# Side-chain changes in a minibinder against a trimethylamine N-oxide reductase subunit

The target was the cytochrome c-type subunit of trimethylamine N-oxide reductase from Enterobacteriaceae. Its site, assembled from helices, strands and loops, combined a small hydrophobic patch with many basic side chains, mostly arginines.

Target sequence: MPDIPGMVKRKLEASNDIYQTFIAHSIDTPEKFEAKRAELAEREWARMKENNSATCRSCHNYDAMDHAKQHPEAARQMKVAAKDNQSCIDCHKGIAHQLPDMSSGFRKQFDELRASANDSGDTLYSIDIKPIYAAKGDKEASGSLLPASEVKVLKRDGDWLQIEITGWTESAGRQRVLTQFPGKRIFVASIRGDVQQQVKTLEKTTVADTNTEWSKLQATAWMKKGDMVNDIKPIWAYADSLYNGTCNQCHGAPEISHFDANGWIGTLNGMIGFTSLDKREERTLLKYLQMNASDIAGKAHGDKKEEK

The starting minibinder, 73 residues long: MTPLEKILEKIESGNSSLFELFVQLAELVEDGEITLEQAKEAYRAMRRRFPFDPGFEDTAEDLLGEEELKAVQ

Backbone model:
Amino acid sequence: MPDIPGMVKRKLEASNDIYQTFIAHSIDTPEKFEAKRAELAEREWARMKENNSATCRSCHNYDAMDHAKQHPEAARQMKVAAKDNQSCIDCHKGIAHQLPDMSSGFRKQFDELRASANDSGDTLYSIDIKPIYAAKGDKEASGSLLPASEVKVLKRDGDWLQIEITGWTESAGRQRVLTQFPGKRIFVASIRGDVQQQVKTLEKTTVADTNTEWSKLQATAWMKKGDMVNDIKPIWAYADSLYNGTCNQCHGAPEISHFDANGWIGTLNGMIGFTSLDKREERTLLKYLQMNASDIAGKAHGDKKEEK
Amino acid sequence: MTPLEKILEKIESGNSSLFELFVQLAELVEDGEITLEQAKEAYRAMRRRFPFDPGFEDTAEDLLGEEELKAVQ
């Protein structure tokens, strides 16, 4: 469990100040009420800034705000947002209630998933981040396969698999990142070095939203056996448990379908610092959210709108 | 814009994941488009933008080469 006691302590203090405002001070005018809320928000801002949290709301809007006009309005908006089940900010207030640590549940389920790993079959799915190599026996990896990514098995050789990874990349770029769909940053793998010399371009398309050309690539690489399954369903069952143990217990988590796949990247960036997730858990959670996003959710089952 | 300015803008936008940012950082160094000192500057900007991401160091270790990782610390 990552140690974030300073952050938790500050959020508890902020919650206590809010209770003191409503109970101890007998707020009888909108101006007094709004001023206290702005003061609490400013204190939290300063603490996050001091704690190297300059990227939060304080850095975005505070210094540019008209003090008299925006402090009271911003404070009121934050309270309404918290009551209306806002994402990260509602979790900030929920920390004052000492939520149970659900990480042991989804971590046990991952151990069970890993114990069920199975390298048999022509199609495999990763359950962890896996280094990939241009040649069997190479000492340095030439990329990474990300969790819940499909590969085709071309060859088995001892403890090694030769695999084929299919994904999309922007045609004008350096072709180092493969995604599941063109224009959607749902990551399958990174490739570099000699693996980039082992790619074939299958097709190209233009993403209308950005008017950019994307190429469908097929890369050949090697990886060691282990941490693969031949059915994606257990991975999504694990990811659902991860989501529920991380996001859903905060009562303020937005519905997954509220954002599109690319929008989830920025949204999760704003939330991830309040979690104890490691890099594999974070990448798995992001992909789970993206595969359930507003513009993706129907693609695995047929009918899906092209826009959005 | 210079390559350094482009990645710094991407970092500040908050709309990119650490995965794609570290891939791009490694790419720019490997291709000689930025120096190791400039990579250190970008790394510090990423740290400022993602100060609480528990996966930060592990993602850097996965995606940066050994020399690059040593240089940015």
């Amino acid at each position: 469990m990552p140690d974030i006691p300073g952050m938790v302590k500050r959020k508890l203090e902020a919650s206590n100040d809010i209770y003191q405002t409503f109970i101890a001070h007998s707020i009888d005018t909108p101006e007094k009420f709004e001023a206290k809320r702005a003061e609490l928000a400013e204190r939290e801002w300063a603490r996050m800034k001091e704690n190297n949290s300059a990227t939060c709301r304080s850095c975005h809007n505070y210094d540019a705000m008209d003090h008299a006009k925006q402090h009271p309005e911003a404070a009121r908006q934050m309270k309404v947002a918290a009551k209306d089940n806002q994402s990260c900010i509602d979790c900030h207030k929920g920390i004052a209630h000492q939520l149970p640590d659900m990480s042991s549940g989804f971590r046990k389920q991952f151990d069970e998933l890993r114990a069920s790993a199975n390298d048999s079959g022509d199609t495999l799915y990763s359950i962890d981040i896996k280094p990939i190599y241009a040649a069997k026996g190479d000492k340095e990896a030439s990329g990474s396969l990300l969790p819940a990514s499909e590969v085709k098995v071309l060859k088995r050789d001892g403890d090694w698999l030769q695999i084929e990874i299919t994904g999309w990349t922007e045609s004008a770029g350096r072709q180092r990142v493969l995604t599941q769909f063109p224009g959607k940053r749902i990551f399958v793998a990174s490739i570099r070095g000699d693996v980039q010399q082992q790619v074939k371009t299958l097709e190209k398309t233009t993403v209308a939203d950005t008017n950019t050309e994307w190429s469908k690539l097929q890369a050949t690489a090697w990886m060691k056996k282990g941490d693969m399954v031949n059915d994606i369903k257990p991975i999504w069952a694990y990811a659902d448990s991860l989501y529920n143990g991380t996001c859903n217990q905060c009562h303020g988590a937005p519905e997954i379908s509220h954002f599109d796949a690319n929008g989830w990247i920025g949204t999760l960036n704003g939330m991830i610092g309040f979690t104890s997730l490691d890099k594999r858990e974070e990448r798995t959670l992001l992909k789970y959210l993206q595969m359930n996003a507003s513009d993706i959710a129907g693609k695995a089952h047929g009918d899906k709108k092209e826009e959005k | 814009m210079t390559p350094l300015e482009k990645i710094l803008e991407k970092i500040e936008s908050g709309n990119s994941s650490l995965f794609e940012l570290f891939v791009q950082l490694a790419e720019l160094v490997e291709d000689g488009e930025i120096t190791l000192e400039q990579a250190k500057e970008a790394y510090r900007a990423m740290r400022r933008r993602f100060p609480f991401d528990p996966g930060f160091e592990d993602t850097a270790e996965d995606l940066l080469g050994e020399e690059e990782l040593k240089a940015v610390q």

All structures here, and all gains, losses and ties, were computed rather than measured. Each mutant was built on and compared with the reference, meaning the best design so far, initially the starting binder.

## Ser16Glu

The binder's Ser16, in a loop, made a backbone hydrogen bond to target Asn269. The predicted binding outlook for Ser16Glu was neutral, and the reference stood. Glu16 kept that bond, presumably because a main-chain contact asks little of the side chain. Elsewhere, binder Asp62 lost its salt bridge to target Lys279 at no evident cost.

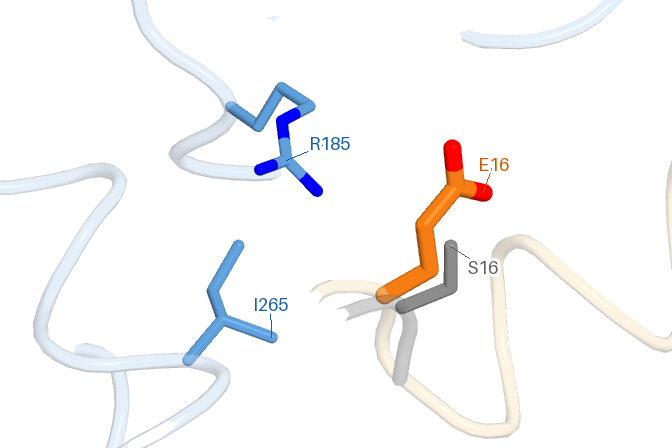
Ser16Glu with target Arg185 and Ile265, showing the old side chain in gray, the new one in orange and target residues in blue. Each close-up shows one of several predicted models, with close polar atoms joined by dashes; only those that persist from model to model count as bonds in the text.

## Phe19Ile

Phe19, on the binder's second helix, nestled against target Leu146, Val177, Phe187 and Ser190. The mutant's modelled interaction lost a great deal of strength against the reference. Of those partners Ile19 retained only Leu146, adding target Arg283 as the binder shifted. The smaller, branched side chain probably could not cover the patch as the ring had, and new packing by binder Val23, Asp62 and Leu63 did not compensate.

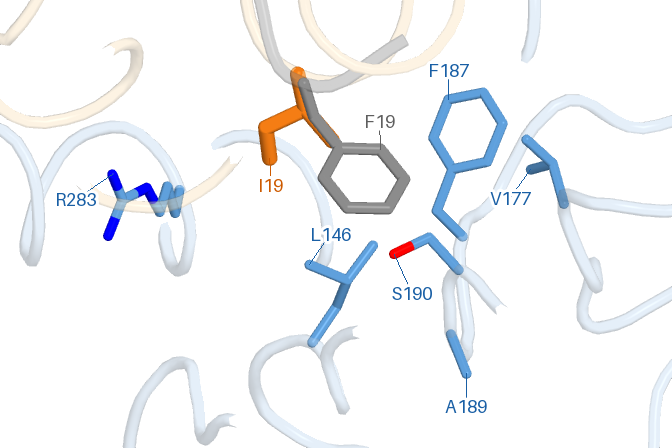
Phe19Ile with target Leu146, Val177, Phe187, Ala189, Ser190 and Arg283.

## Leu63Glu

Leu63, on the binder's fourth helix, hydrogen-bonded through the backbone to target Arg192. With Leu63Glu in the sequence, predicted affinity was far lower, and the binder could not be placed reliably. A backbone bond alone did not explain this; perhaps a charge was poorly tolerated where leucine had helped seat the helix.

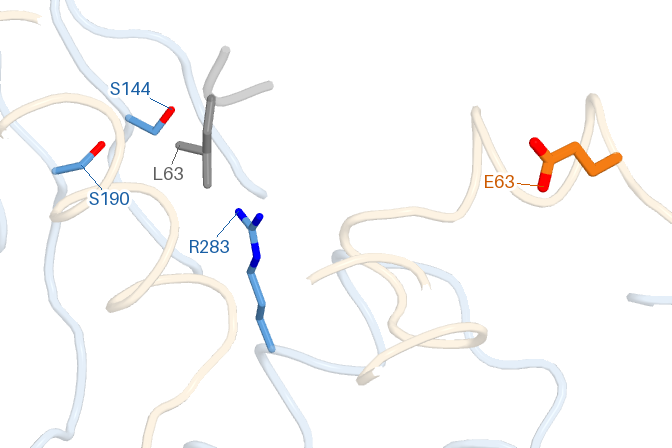
Leu63Glu superimposed on the reference pose, with target Ser144, Ser190 and Arg283.

## Pro51Tyr

Pro51 lay in a binder loop without a consistent partner on the target. For Pro51Tyr, the computed outlook was about neutral, and the mutation was not kept. The binder moved somewhat, but tyrosine found no lasting contact either, suggesting that its ring had little to contribute there.

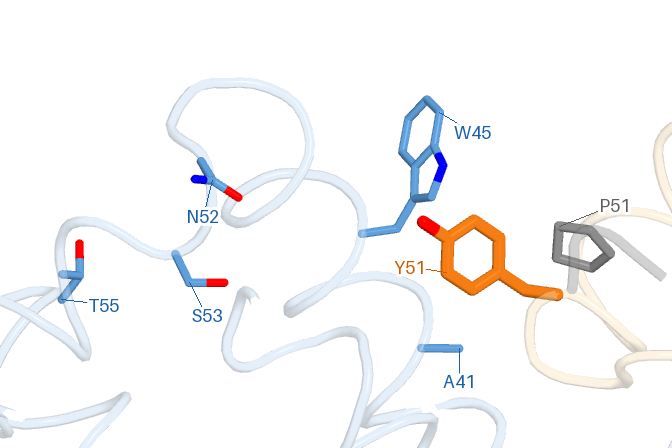
Pro51Tyr with target Ala41, Trp45, Asn52, Ser53 and Thr55.

## Asn15Ser

The binder's loop residue Asn15 formed a backbone hydrogen bond with target Arg185. The mutant roughly kept the predicted strength of the reference, without replacing it. Serine made the same bond, so the asparagine amide appeared dispensable.

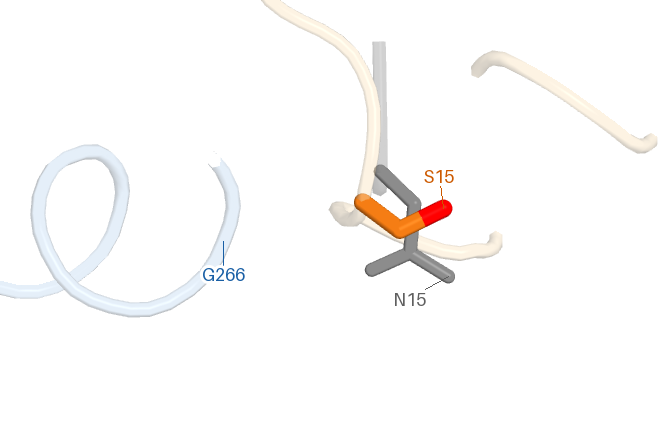
Asn15Ser with target Gly266.

## Pro54Ser

Pro54, in a binder loop, rested against target Ser276 and Leu277. Once serine was in place, expected affinity was essentially unchanged, and proline stayed. In a shifted pose, Ser54 only grazed target Asp278 and Lys279, while binder Asp62 gained a backbone hydrogen bond to target Ser144. That bond may have offset the lost packing.

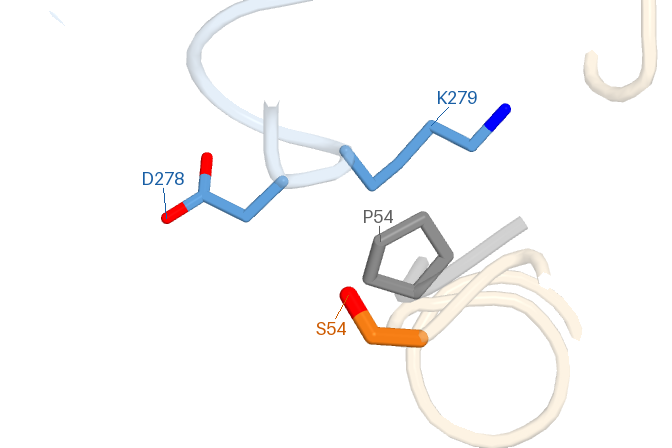
Pro54Ser with target Asp278 and Lys279, the old binder overlaid on the new pose.

## Phe50Leu

Phe50, in the same binder loop, leaned on target Asn269. The predicted outlook for Phe50Leu was strongly negative. No trustworthy arrangement of the complex emerged, which suggested that hydrophobicity alone could not replace the ring's size and flat shape.

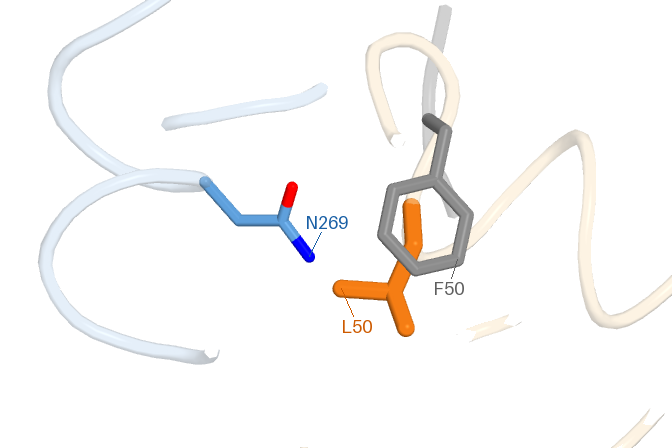
Phe50Leu with target Asn269.

## Phe50Asp

Here the binder ring lying against target Asn269 gave way to a short carboxylate. The modelled interaction lost strength against the reference. The binder shifted, and Asp50 held no persistent contact with the target. Both replacements pointed to a role for the ring, although the contacts did not reveal why aspartate cost less than leucine.

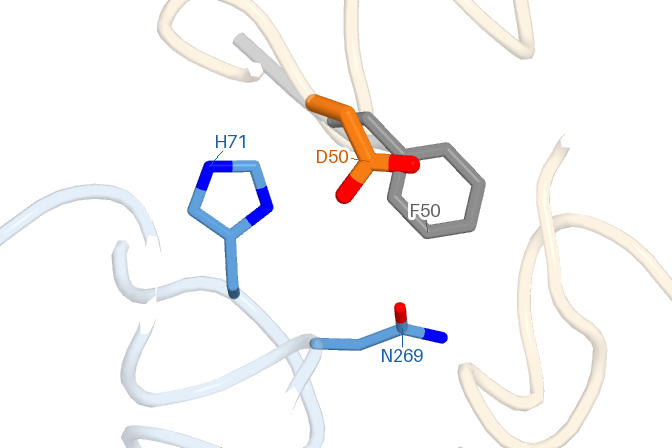
Phe50Asp with target His71 and Asn269.

## Asp31Glu

Asp31, on the binder's second helix, formed a salt bridge with target Arg174. With Asp31Glu in the sequence, predicted affinity was higher, and this mutant became the reference. In an adjusted pose, Glu31 packed against target Arg174 and paired with both it and Arg176. The extra methylene probably gave the same charge better reach toward the arginines.

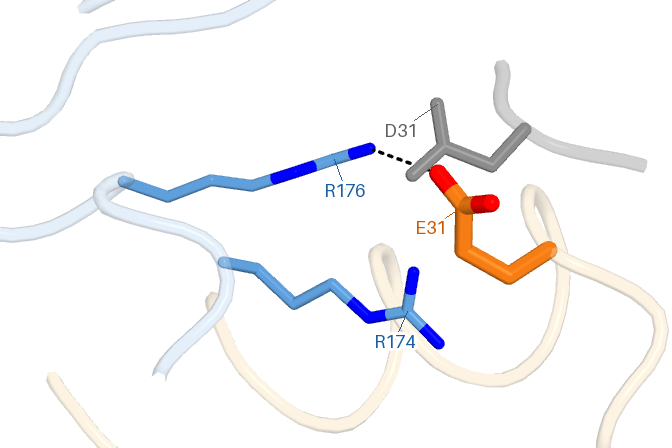
Asp31Glu with target Arg174 and Arg176.

## Asp62Glu

Asp62, on the binder's fourth helix, paired with target Lys279. On the reference carrying Glu31, the computed outlook for Asp62Glu was strongly negative, so aspartate stayed. The binder docked differently, with Glu62 lying against target Phe187, making a backbone hydrogen bond to Arg192 and forming a salt bridge with Arg283 instead of Lys279. The longer acid may have favored a placement that suited the rest of the interface poorly.

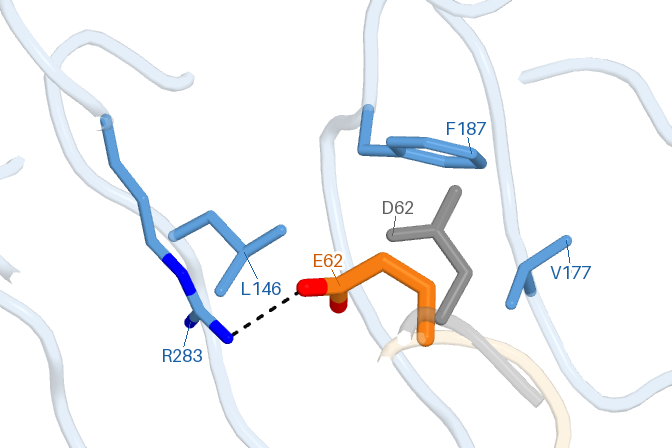
Asp62Glu with target Leu146, Val177, Phe187 and Arg283, the old binder overlaid on the new pose.

## Arg49Tyr

Arg49, on the binder's third helix, had no stable contact with the target. The mutant's predicted interaction was far weaker than that of the reference, and its position on the target became uncertain. Interface contacts offered no explanation, though the arginine may have supported the binder's own fold.

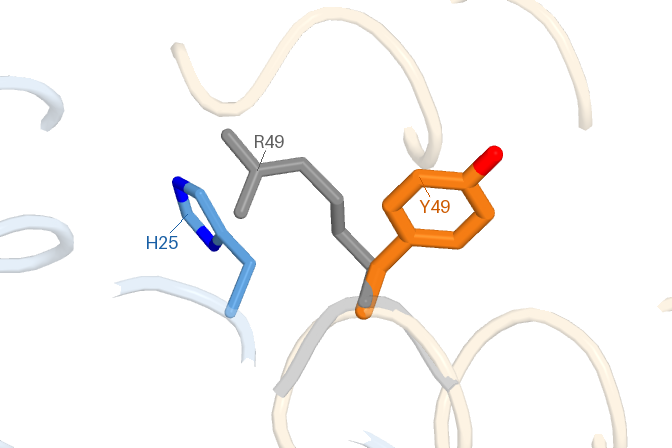
Arg49Tyr superimposed on the reference pose, with target His25.

## Asp53Arg

Asp53, in a binder loop, sat close to another acid, target Glu282. Once arginine occupied the position, expected affinity was higher, and Asp53Arg joined Asp31Glu in the reference. Arg53 formed a salt bridge with target Glu282, packed against it and Ile272, and hydrogen-bonded to Asn269. Turning repulsion into attraction was the likely benefit, outweighing a lost contact between binder Pro54 and target Ile272.

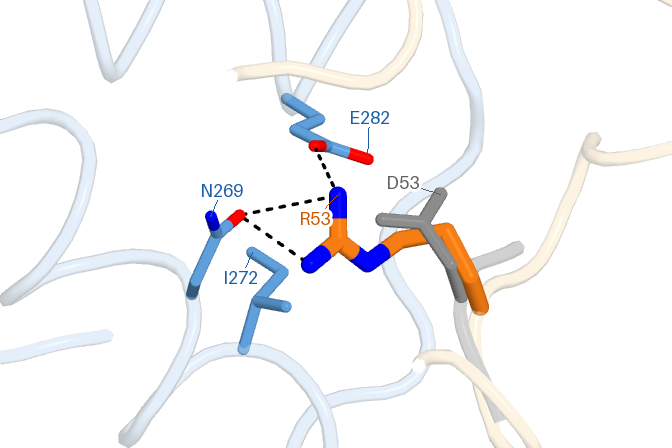
Asp53Arg with target Asn269, Ile272 and Glu282, the old binder overlaid on the new pose.

## Asp62Glu

Binder Asp62, still paired with target Lys279, was lengthened again, now alongside both Glu31 and Arg53. The predicted outlook was positive, and the mutant became the reference. Glu62 bridged target Lys279 and Arg283, and both touched and hydrogen-bonded to Ser144. It also made a backbone hydrogen bond to target Arg192, which binder Leu63 relinquished, while binder Asp58 gained one to target Lys279.

Only Asp53Arg distinguished this background from the one in which the same mutation had fared so badly. Arg53 plausibly anchored the neighboring loop, letting glutamate reach additional partners without displacing the binder.

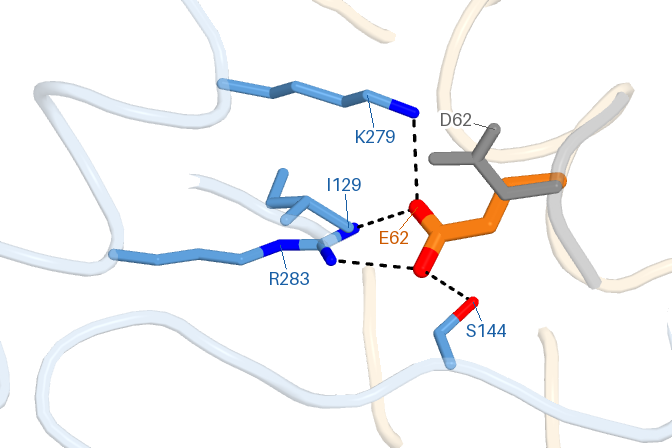
Asp62Glu with target Ile129, Ser144, Lys279 and Arg283.

## Glu30Phe

Glu30, on the binder's second helix, made a salt bridge with target Arg176. The mutant's modelled interaction lost much of its strength against the reference, and glutamate was retained. Phe30 found no regular partner, and as the pose moved, binder Phe19 and Glu62 lost their packing against target Val177 and Ser144, respectively. The salt bridge had probably helped hold the wider interface in register.

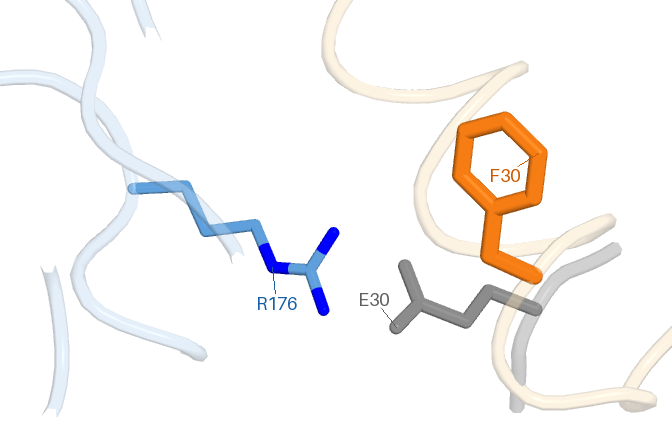
Glu30Phe with target Arg176, the old binder overlaid on the new pose.

## The final design and what the predictions favored

The best design carried Asp31Glu, Asp53Arg and Asp62Glu. It was predicted to bind far better than the start, with a confidently modelled interface.

Final sequence: MTPLEKILEKIESGNSSLFELFVQLAELVEEGEITLEQAKEAYRAMRRRFPFRPGFEDTAEELLGEEELKAVQ

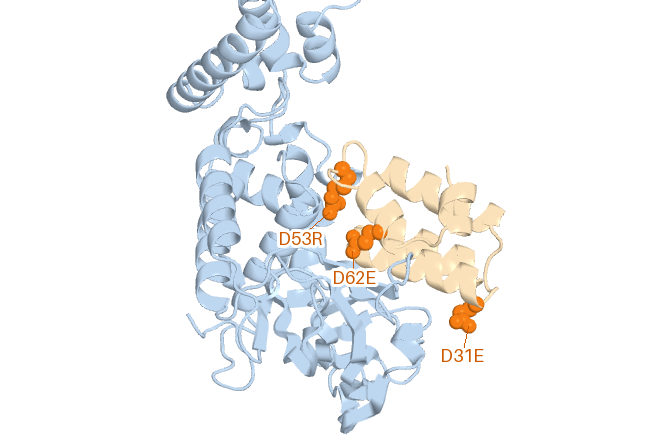
The whole final complex, with the target pale blue, the binder pale orange and side chains that differ from the start as orange spheres.

The predictions favored an aromatic ring at binder position 19, covering target Leu146, Val177 and Phe187, with binder Val23 packing alongside. Around it they favored acids facing the target's basic residues: Glu20 toward Arg185, Glu27 and Glu31 toward Arg174, and Glu30 toward Arg176. Opposite the target's acidic Glu282, arginine was preferred at binder position 53. Glutamate outperformed aspartate at binder position 31, and also at 62, where it reached target Lys279 and Arg283, but there only with Arg53 present.

Binder positions 15 and 16, which bonded through the backbone, tolerated the substitutions tried, as did 51 and 54. The models argued against shrinking binder Phe19, trading Glu30 for a hydrophobic ring or leaving an acid at 53. They also favored keeping binder Arg49, Phe50 and Leu63, whose tested replacements were costly even though none of these residues held a steady target contact in the final complex.